Antibody changes against a bacterial DUF222 domain-containing protein

The target is a bacterial DUF222 domain-containing protein, possibly just one domain of it: MVEYLIDRRGGFTGLPASGTCTDQSLDPEARRALDGLLDSPGSLPDDPGADRFTYTVTRVSGSARTTRAIPESLLPDAVRQVVKEQI

The starting antibody Fv, numbered sequentially along each chain, is: VH: QVQLKQSDAELVKPGASVKISCKASGYTFTESNMHWVKQKPEQGLDWIGYINPDTGKAKYNEKFKDKVTLTADKSSSTASMHLNSLTSEDSAVYFCKRISSLDEYWGQGTTLTVSS VL: DILMTQSHKFMSTSVGDRVSITCKASQDIHMVLAWYQQKPGRSPKVLIYSASKRFTGVPDRFTGSGSGTDFTLTISNVQSEDLTDYFCQQELYYPFTFGVGTKLELK

Modelled complex:
């Protein structure tokens, strides 16, 4: 089983948010996109603007971990939807 | 053994409407989105959209939003594509497909011929 | 919409050869690309997802590579059953668009 840990930062209010999903709970379309973003060489470009959200996604497969900052504009909608604000 | 069985070939007249169905078996119908793809000879493949069979919500390629309506019937495990105001440009083979975490399955295709 | 360009509609090869089919995206799609095989009269079959990951049951002679805008499907040791059509598809931005295909033929 592969797990994805999502942490959101930034935005106008600065409220942190987080969520989790798995390769079994995530829409396969979103998983394919997310894996392609996580495996891509080099950094992903930032979104323009100071008040955009930034997501840190960690993929966990056994002992292997891959962590990447993914701009909101590239994050699949199904992944974004698992994120809940923490109070 | 996941299976997607599509309805039989259709021969229809311009201006008519048609419904192409895709009956799912071998998995829980509501757990995966159902995608639809159009294939014209010599012109390749066009992604039409998908439907979430649990919620009934669909996402469409803007190119098809006025042509196509996607529906899903949980009780019969059947996704359907409705095409309206048919023209010769709608003549194609139409596929349903299901993507899961480890697999991708396609229906056998339904040939639509729009001819006067 | 993202245009997916397969510059060669037809490619000739011989059994046992190595052939590379190319696909170019009109903008950066990172590694969010799939490759499909389609035999005449049949539905497409996915070979590769996320640019380089083979689906279970796909022979290891099929290799996907590339990122960004330029992608390649390489078939080593071409078999007679490989002489058919191949399509790329980007899966990052809606609508998910396909290349027009490359037909692999016997030389």
């Amino acid at each position: 089983m592969v797990e994805y840990l999502i942490d959101r930062r930034g935005g106008f209010t600065g409220l942190p948010a987080s969520g989790t999903c798995t390769d079994q709970s995530l829409d396969p379309e979103a998983r394919r996109a997310l894996d392609g973003l996580l495996d891509s060489p080099g950094s992903l470009p930032d979104d323009p603007g100071a008040d955009r959200f930034t997501y840190t996604v960690t993929r966990v497969s056994g002992s292997a971990r891959t962590t990447r900052a993914i701009p909101e504009s590239l994050l699949p909608d199904a992944v974004r939807q698992v994120v809940k604000e923490q109070i | 053994q996941v299976q997607l069985k599509q309805s039989d070939a259709e021969l229809v007249k311009p201006g008519a409407s048609v419904k192409i169905s895709c009956k799912a078996s071998g998995y829980t119908f509501t757990e995966s989105n159902m995608h639809w793809v159009k294939q014209k000879p010599e012109q390749g493949l066009d992604w039409i959209g998908y439907i979430n069979p649990d919620t009934g919500k669909a996402k469409y390629n803007e190119k098809f939003k006025d042509k196509v309506t996607l529906t899903a019937d949980k009780s019969s495990s059947t996704a359907s594509m409705h095409l309206n105001s048919l023209t010769s440009e709608d003549s194609a083979v139409y596929f349903c497909k299901r993507i899961s975490s480890l697999d991708e399955y396609w229906g056998q295709g339904t040939t639509l011929t729009v001819s006067s | 919409d993202i245009l997916m360009t397969q510059s060669h509609k037809f490619m000739s090869t011989s059994v046992g050869d190595r052939v590379s089919i190319t696909c170019k995206a009109s903008q950066d799609i990172h590694m969010v690309l799939a490759w499909y095989q389609q035999k005449p009269g049949r539905s497409p079959k996915v070979l590769i997802y996320s640019a380089s990951k083979r689906f279970t049951g796909v022979p290891d002679r099929f290799t996907g590579s590339g990122s960004g805008t330029d992608f390649t499907l390489t078939i080593s040791n071409v078999q007679s059953e490989d002489l058919t059509d191949y399509f790329c598809q980007q899966e990052l931005y809606y609508p998910f668009t396909f290349g027009v295909g490359t037909k692999l033929e016997l030389k």

All structures and statements about binding here come from computation, not experiment.

Round 1 pairs VH I99D with VL S50Q. In CDR-H3, VH Ile99 rests against the target's Pro28, Glu29 and Arg32, while VL Ser50 in CDR-L2 hydrogen-bonds to the backbone of target Arg32. Computed binding goes down sharply, leaving no reliable pose. An aspartate near target Glu29 may be repelled, and glutamine may be too long for the serine's place.

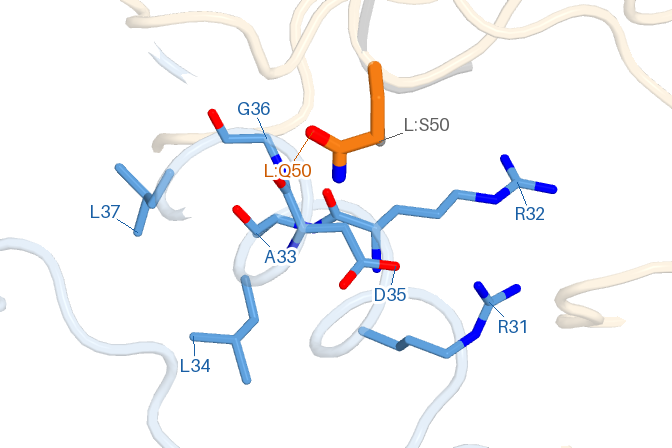
VL S50Q overlaid on the earlier pose near target Arg32 and Asp35, with the old side chain gray, the new one orange and target residues blue. These views use one predicted model apiece and draw its polar contacts as dashes; the text counts only contacts that most of the models share.

Round 2 makes VH S100F and VL H30Y. VH Ser100 grazes target Pro28, and VL His30 in CDR-L1 lies against target Leu37, Leu44 and Leu74. Computed binding goes up substantially, and this design becomes the current lead. VL Tyr30 keeps all three leucines and reaches target Pro45, whereas VH Phe100 only brushes target Pro28 and Arg32. Fuller coverage of the hydrophobic patch is a plausible reason, though neither change is tested alone.

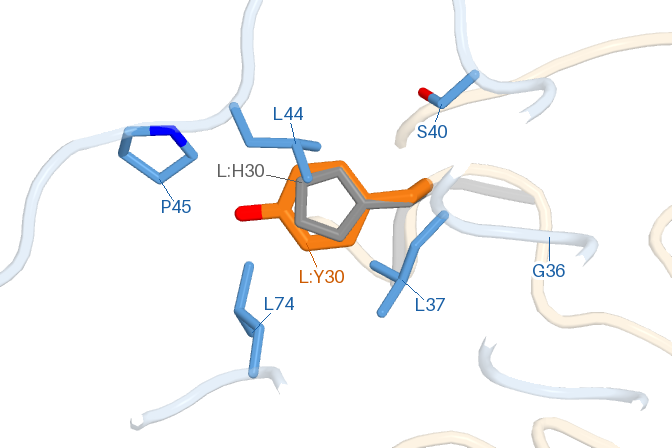
VL H30Y beside target Leu37, Leu44, Pro45 and Leu74.

Round 3 combines VH D103A, at a residue that hardly meets target Arg32, with VL S50T, at the serine bonded to that arginine's backbone. Computed binding goes up, and both changes are kept. VL Thr50 trades the hydrogen bond for packing on target Asp35, while VH Ala103 remains peripheral. The new packing may help, as may shedding a negative charge near an acidic target surface.

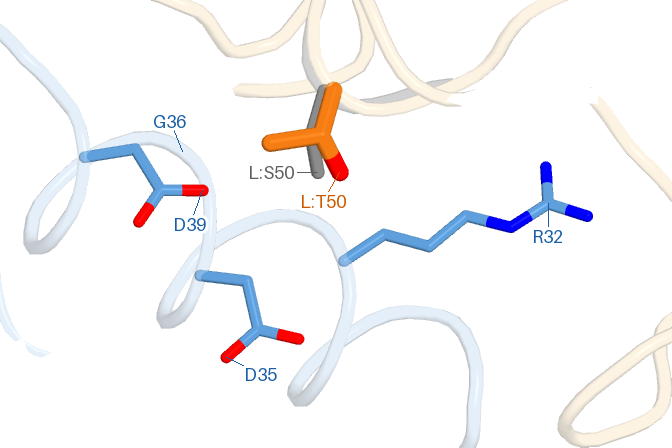
VL S50T with target Arg32, Asp35, Gly36 and Asp39.

In round 4, VH F100S removes the ring brushing target Pro28 and Arg32, and VH S101F replaces a serine hydrogen-bonded to target Arg31. Computed binding holds about level, so the lead stays. VH Phe101 packs against target Asp23, Gln24 and Arg31, and VH Glu104 settles against target Arg32. These gains may merely offset the lost bond.

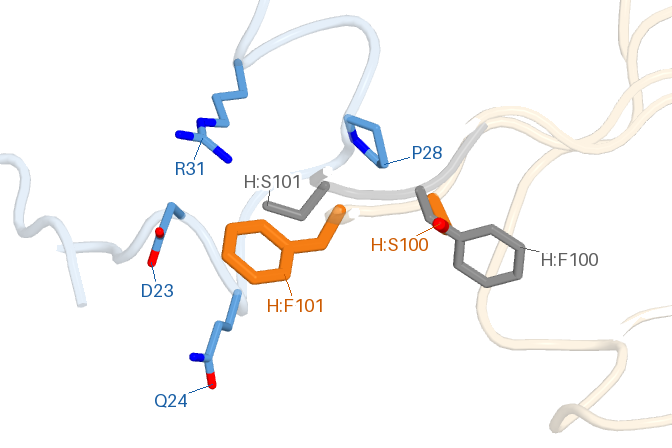
VH S101F and F100S near target Asp23, Gln24, Pro28 and Arg31.

Round 5 tries VH E104Y and VL M31H. VH Glu104 forms a salt bridge with target Arg32. VL Met31 lies along target Gly36, Asp39, Ser40 and Pro41, with a backbone hydrogen bond to the glycine. The pair sends computed binding far down, and no dependable pose emerges. Tyrosine cannot supply the charge, and histidine may fit less well than flexible methionine.

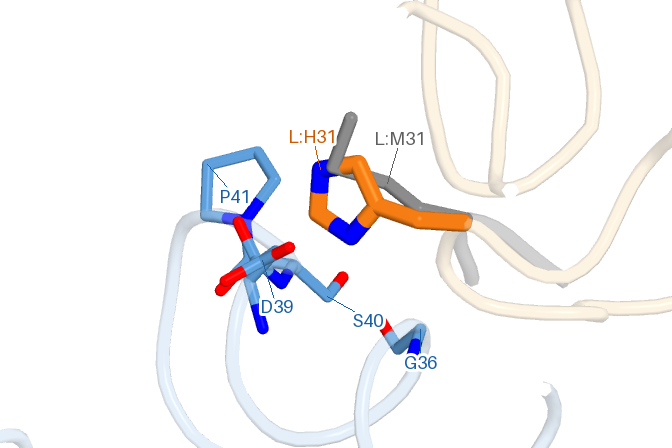
VL M31H overlaid on the earlier pose by target Gly36, Asp39, Ser40 and Pro41.

Round 6 changes CDR-L1 neighbors with VL Y30I and M31Y. In the current lead, the tyrosine covers target Leu37, Ser40, Leu44, Pro45 and Leu74, and the methionine runs from target Gly36 to Pro41. Computed binding goes down steeply, with the antibody's placement uncertain. Isoleucine probably spans less of the patch, while a ring next door may crowd the end of the target helix.

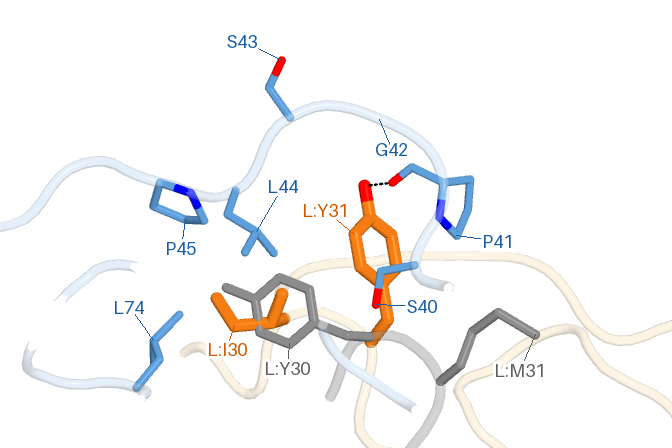
VL Y30I and M31Y near target Ser40, Pro41, Leu44, Pro45 and Leu74.

Round 7 brings together VH S101F, VH L102D and VL F96W. VH Ser101 hydrogen-bonds to target Arg31, VH Leu102 skims it, and VL Phe96 in CDR-L3 has no lasting target contact. Computed binding is essentially unchanged, and nothing is kept. VH Phe101 leans on target Arg31, VH Asp102 makes no stable contact, and VL Trp96 reaches target Glu29. VH Glu104 again packs on target Arg32, so gains and losses may cancel.

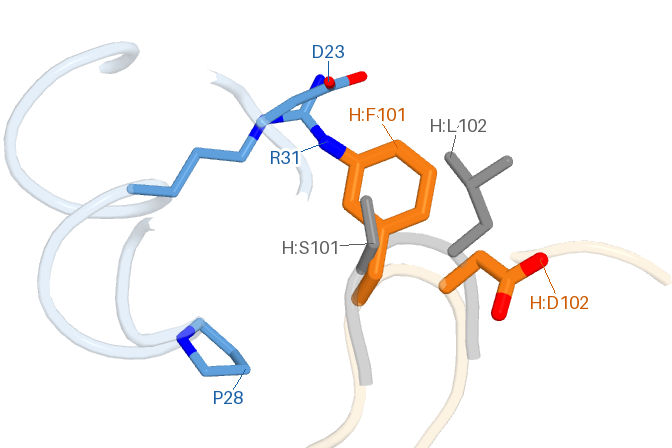
VH S101F and L102D near target Asp23, Pro28 and Arg31.

Round 8 groups VH F100S, S101F and L102D, covering the light contacts with target Pro28, Arg31 and Arg32 and the hydrogen bond to Arg31. There is little movement in computed binding, and the lead stands. VH Phe101 meets target Asp23 and Arg31, while VH Asp102 finds no steady partner. The resemblance to round 4 suggests that VH Leu102 contributes little.

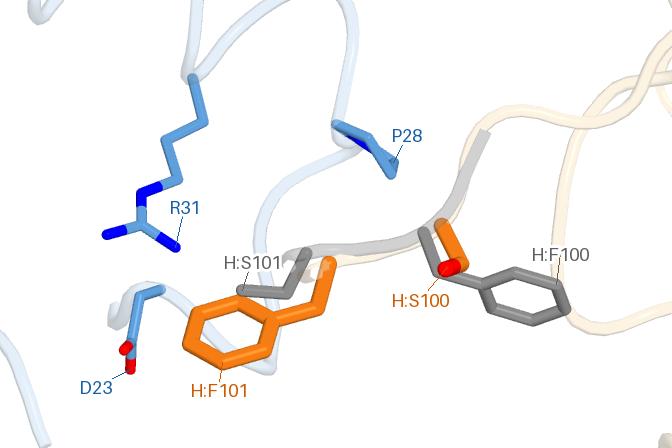
VH S101F and F100S with target Asp23, Pro28 and Arg31.

Round 9 makes VH L102E, VL Y30V and VL E91Y. The leucine skims target Arg31, the tyrosine covers the leucine patch, and VL Glu91 in CDR-L3 forms the other salt bridge to target Arg32. Computed binding goes down heavily, without a credible pose. Shrinking the hydrophobic cover and removing the charge could each be responsible.

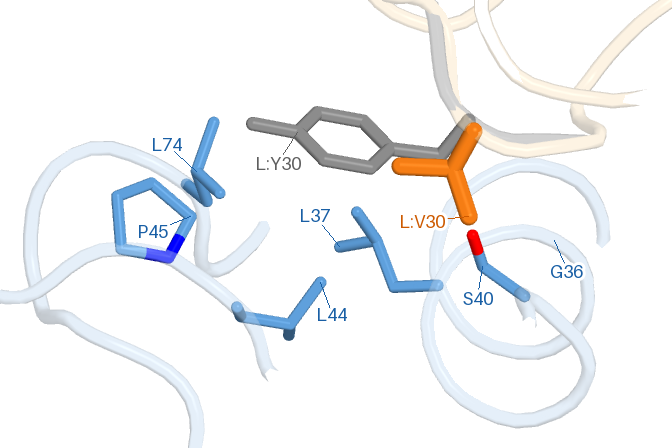
VL Y30V overlaid on the earlier pose by target Leu37, Leu44, Pro45 and Leu74.

Round 10 uses VH E104G and VL M31T, replacing a salt bridge partner of target Arg32 and the methionine along target Gly36 to Pro41. A large drop in computed binding follows, and the pose is unresolved. Smaller residues fare no better than the rings of round 5, suggesting that the charge, the methionine's shape or both matter.

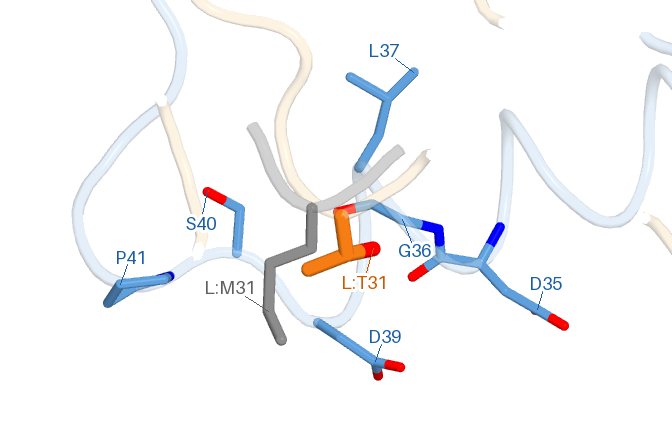
VL M31T overlaid on the earlier pose by target Gly36, Asp39, Ser40 and Pro41.

Round 11 joins VH F100S, VH L102D and VL F96W. The two VH residues only graze target Pro28, Arg31 and Arg32, and VL Phe96 has no regular contact. Computed binding goes up, and all three changes enter the current lead. VL Trp96 packs on target Glu29 and VH Glu104 on target Arg32, although VH Ser101 loses its bond to target Arg31. VH Ser100 stays marginal and VH Asp102 lacks a stable contact. Tryptophan's longer reach may help, but it brought no net gain in round 7, so the benefit seems to depend on the combination.

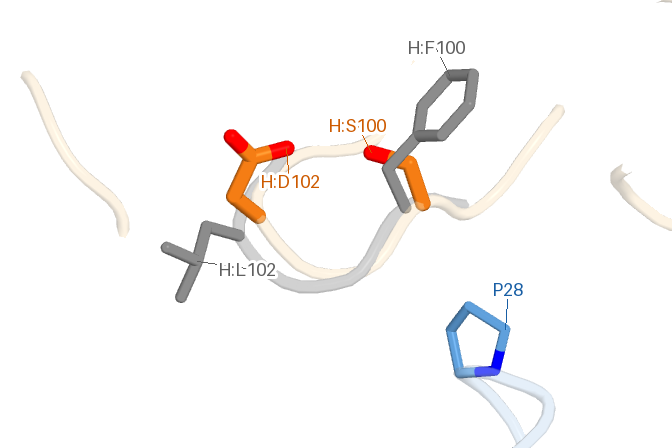
VH F100S and L102D near target Pro28.

Round 12 tests VH I99Y and E104L. The isoleucine now rests on target Pro28, and the glutamate both packs and pairs with target Arg32. Computed binding goes down by a wide margin. VH Tyr99 touches target Pro28 and Glu29, but VH Leu104 has no persistent contact. The lost salt bridge is a likely cause, consistent with rounds 5 and 10.

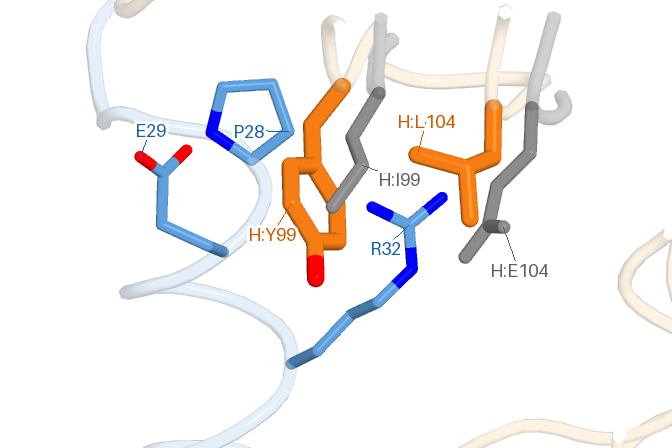
VH I99Y and E104L with target Pro28, Glu29 and Arg32.

Round 13 introduces VH S101Y, VL T50K and VL E91W. The serine lightly touches target Asp23, Pro28 and Arg31, the threonine packs on target Asp35, and the glutamate pairs with target Arg32. Computed binding goes down. VH Tyr101 hydrogen-bonds to target Arg32 and Asp35, and VL Lys50 forms a salt bridge with target Asp39, but VL Lys53 loses its own bridge to that aspartate. VL Trp91 only skims the target, and VL Tyr49 leaves target Arg32. The new bonds apparently cannot replace the original hold on the arginine.

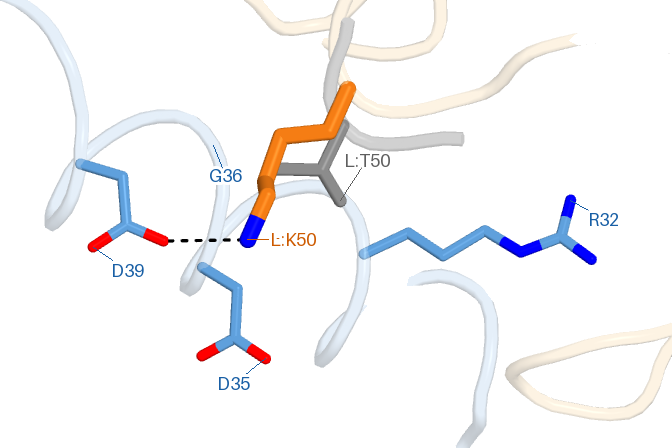
VL T50K with target Arg32, Asp35, Gly36 and Asp39.

Round 14 applies VL Y30R and T50V, at the residues on the leucine patch and target Asp35, respectively. Computed binding goes down markedly. VL Arg30 hydrogen-bonds to the backbone of target Pro41 and Gly42, but gives up target Leu37, Pro45 and Leu74 and approaches the like-charged target Arg68. VL Val50 packs on target Arg32 and Asp35, so the uncovered patch and repulsion seem the likelier causes.

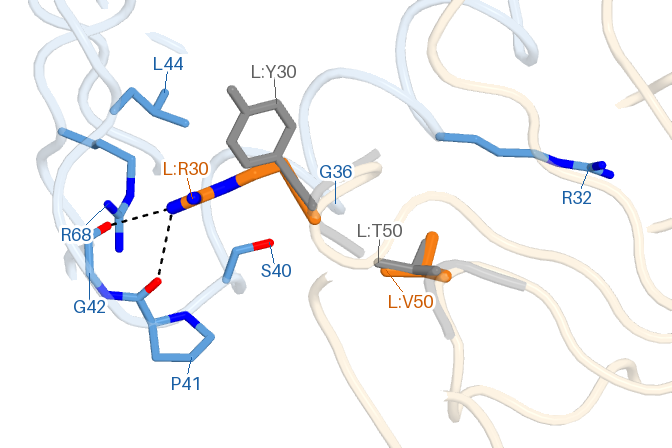
VL Y30R and T50V near target Arg32, Pro41, Gly42, Leu44 and Arg68.

Round 15 combines VH I99R, VH A103V and VL E91Q. The isoleucine contacts target Pro28, the alanine grazes target Arg32, and the glutamate pairs with that arginine. Computed binding goes far down, and no trustworthy pose remains. Glutamine keeps glutamate's shape without its charge, and an added arginine may further discourage target Arg32 from approaching.

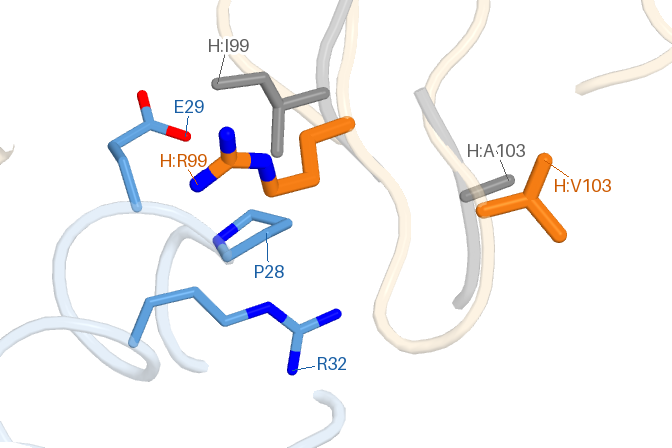
VH I99R and A103V overlaid near target Pro28, Glu29 and Arg32.

Round 16 makes VH N33D, VL T50S and VL E91L. VH Asn33 in CDR-H1 hydrogen-bonds to target Glu29, the threonine touches target Asp35, and the glutamate pairs with target Arg32. The result is a steep fall in computed binding. VL Ser50 regains its bond to the target Arg32 backbone, but VL Leu91 merely brushes target Ala33, and VH Asp33 sits near the like charges of target Asp27 and Glu29. Repulsion and the missing salt bridge probably both contribute.

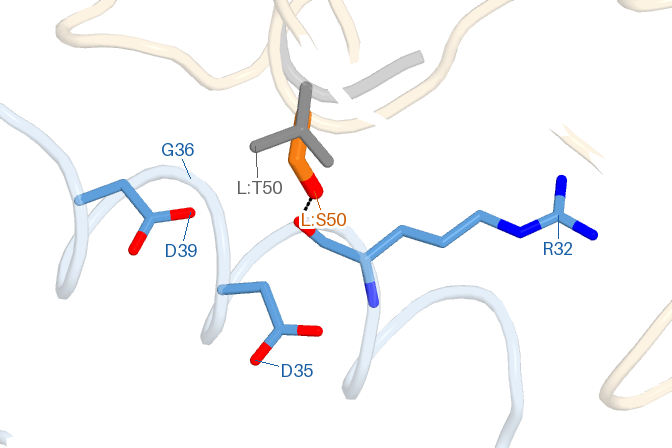
VL T50S with target Arg32, Asp35, Gly36 and Asp39.

The best design is the round 11 lead, carrying VH L102D and D103A with VL H30Y, S50T and F96W. Its computed binding is far above the start's, and its interface is predicted with confidence: VH: QVQLKQSDAELVKPGASVKISCKASGYTFTESNMHWVKQKPEQGLDWIGYINPDTGKAKYNEKFKDKVTLTADKSSSTASMHLNSLTSEDSAVYFCKRISSDAEYWGQGTTLTVSS VL: DILMTQSHKFMSTSVGDRVSITCKASQDIYMVLAWYQQKPGRSPKVLIYTASKRFTGVPDRFTGSGSGTDFTLTISNVQSEDLTDYFCQQELYYPWTFGVGTKLELK

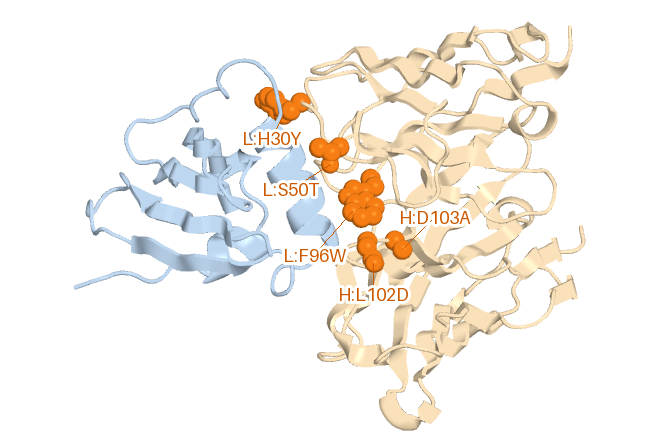
The whole final complex, with the target pale blue, the antibody pale orange and side chains that differ from the start as orange spheres.

The predictions favor two acids, VH Glu104 and VL Glu91, around target Arg32, with VL Tyr49 and Phe55 packed alongside. Every variant replacing either acid loses computed binding, though always with other changes present. They also favor a broad aromatic residue at VL 30 over the target's leucine patch, supported by VL Leu92 and Tyr93, and flexible VL Met31 beside target Gly36 to Pro41.

Around target Pro28 and Glu29, the modelled preference is for hydrogen-bonding VH Asn33 and His35, hydrophobic VH Ile99 and the large ring of VL Trp96. Small VL Thr50 suits target Asp35, with VL Lys53 pairing with target Asp39, while VH 100 to 102 appear more tolerant. The predictions argue against acids near target Glu29, smaller aliphatic or positive residues at VL 30, and giving up either salt bridge to target Arg32 for extra contacts elsewhere.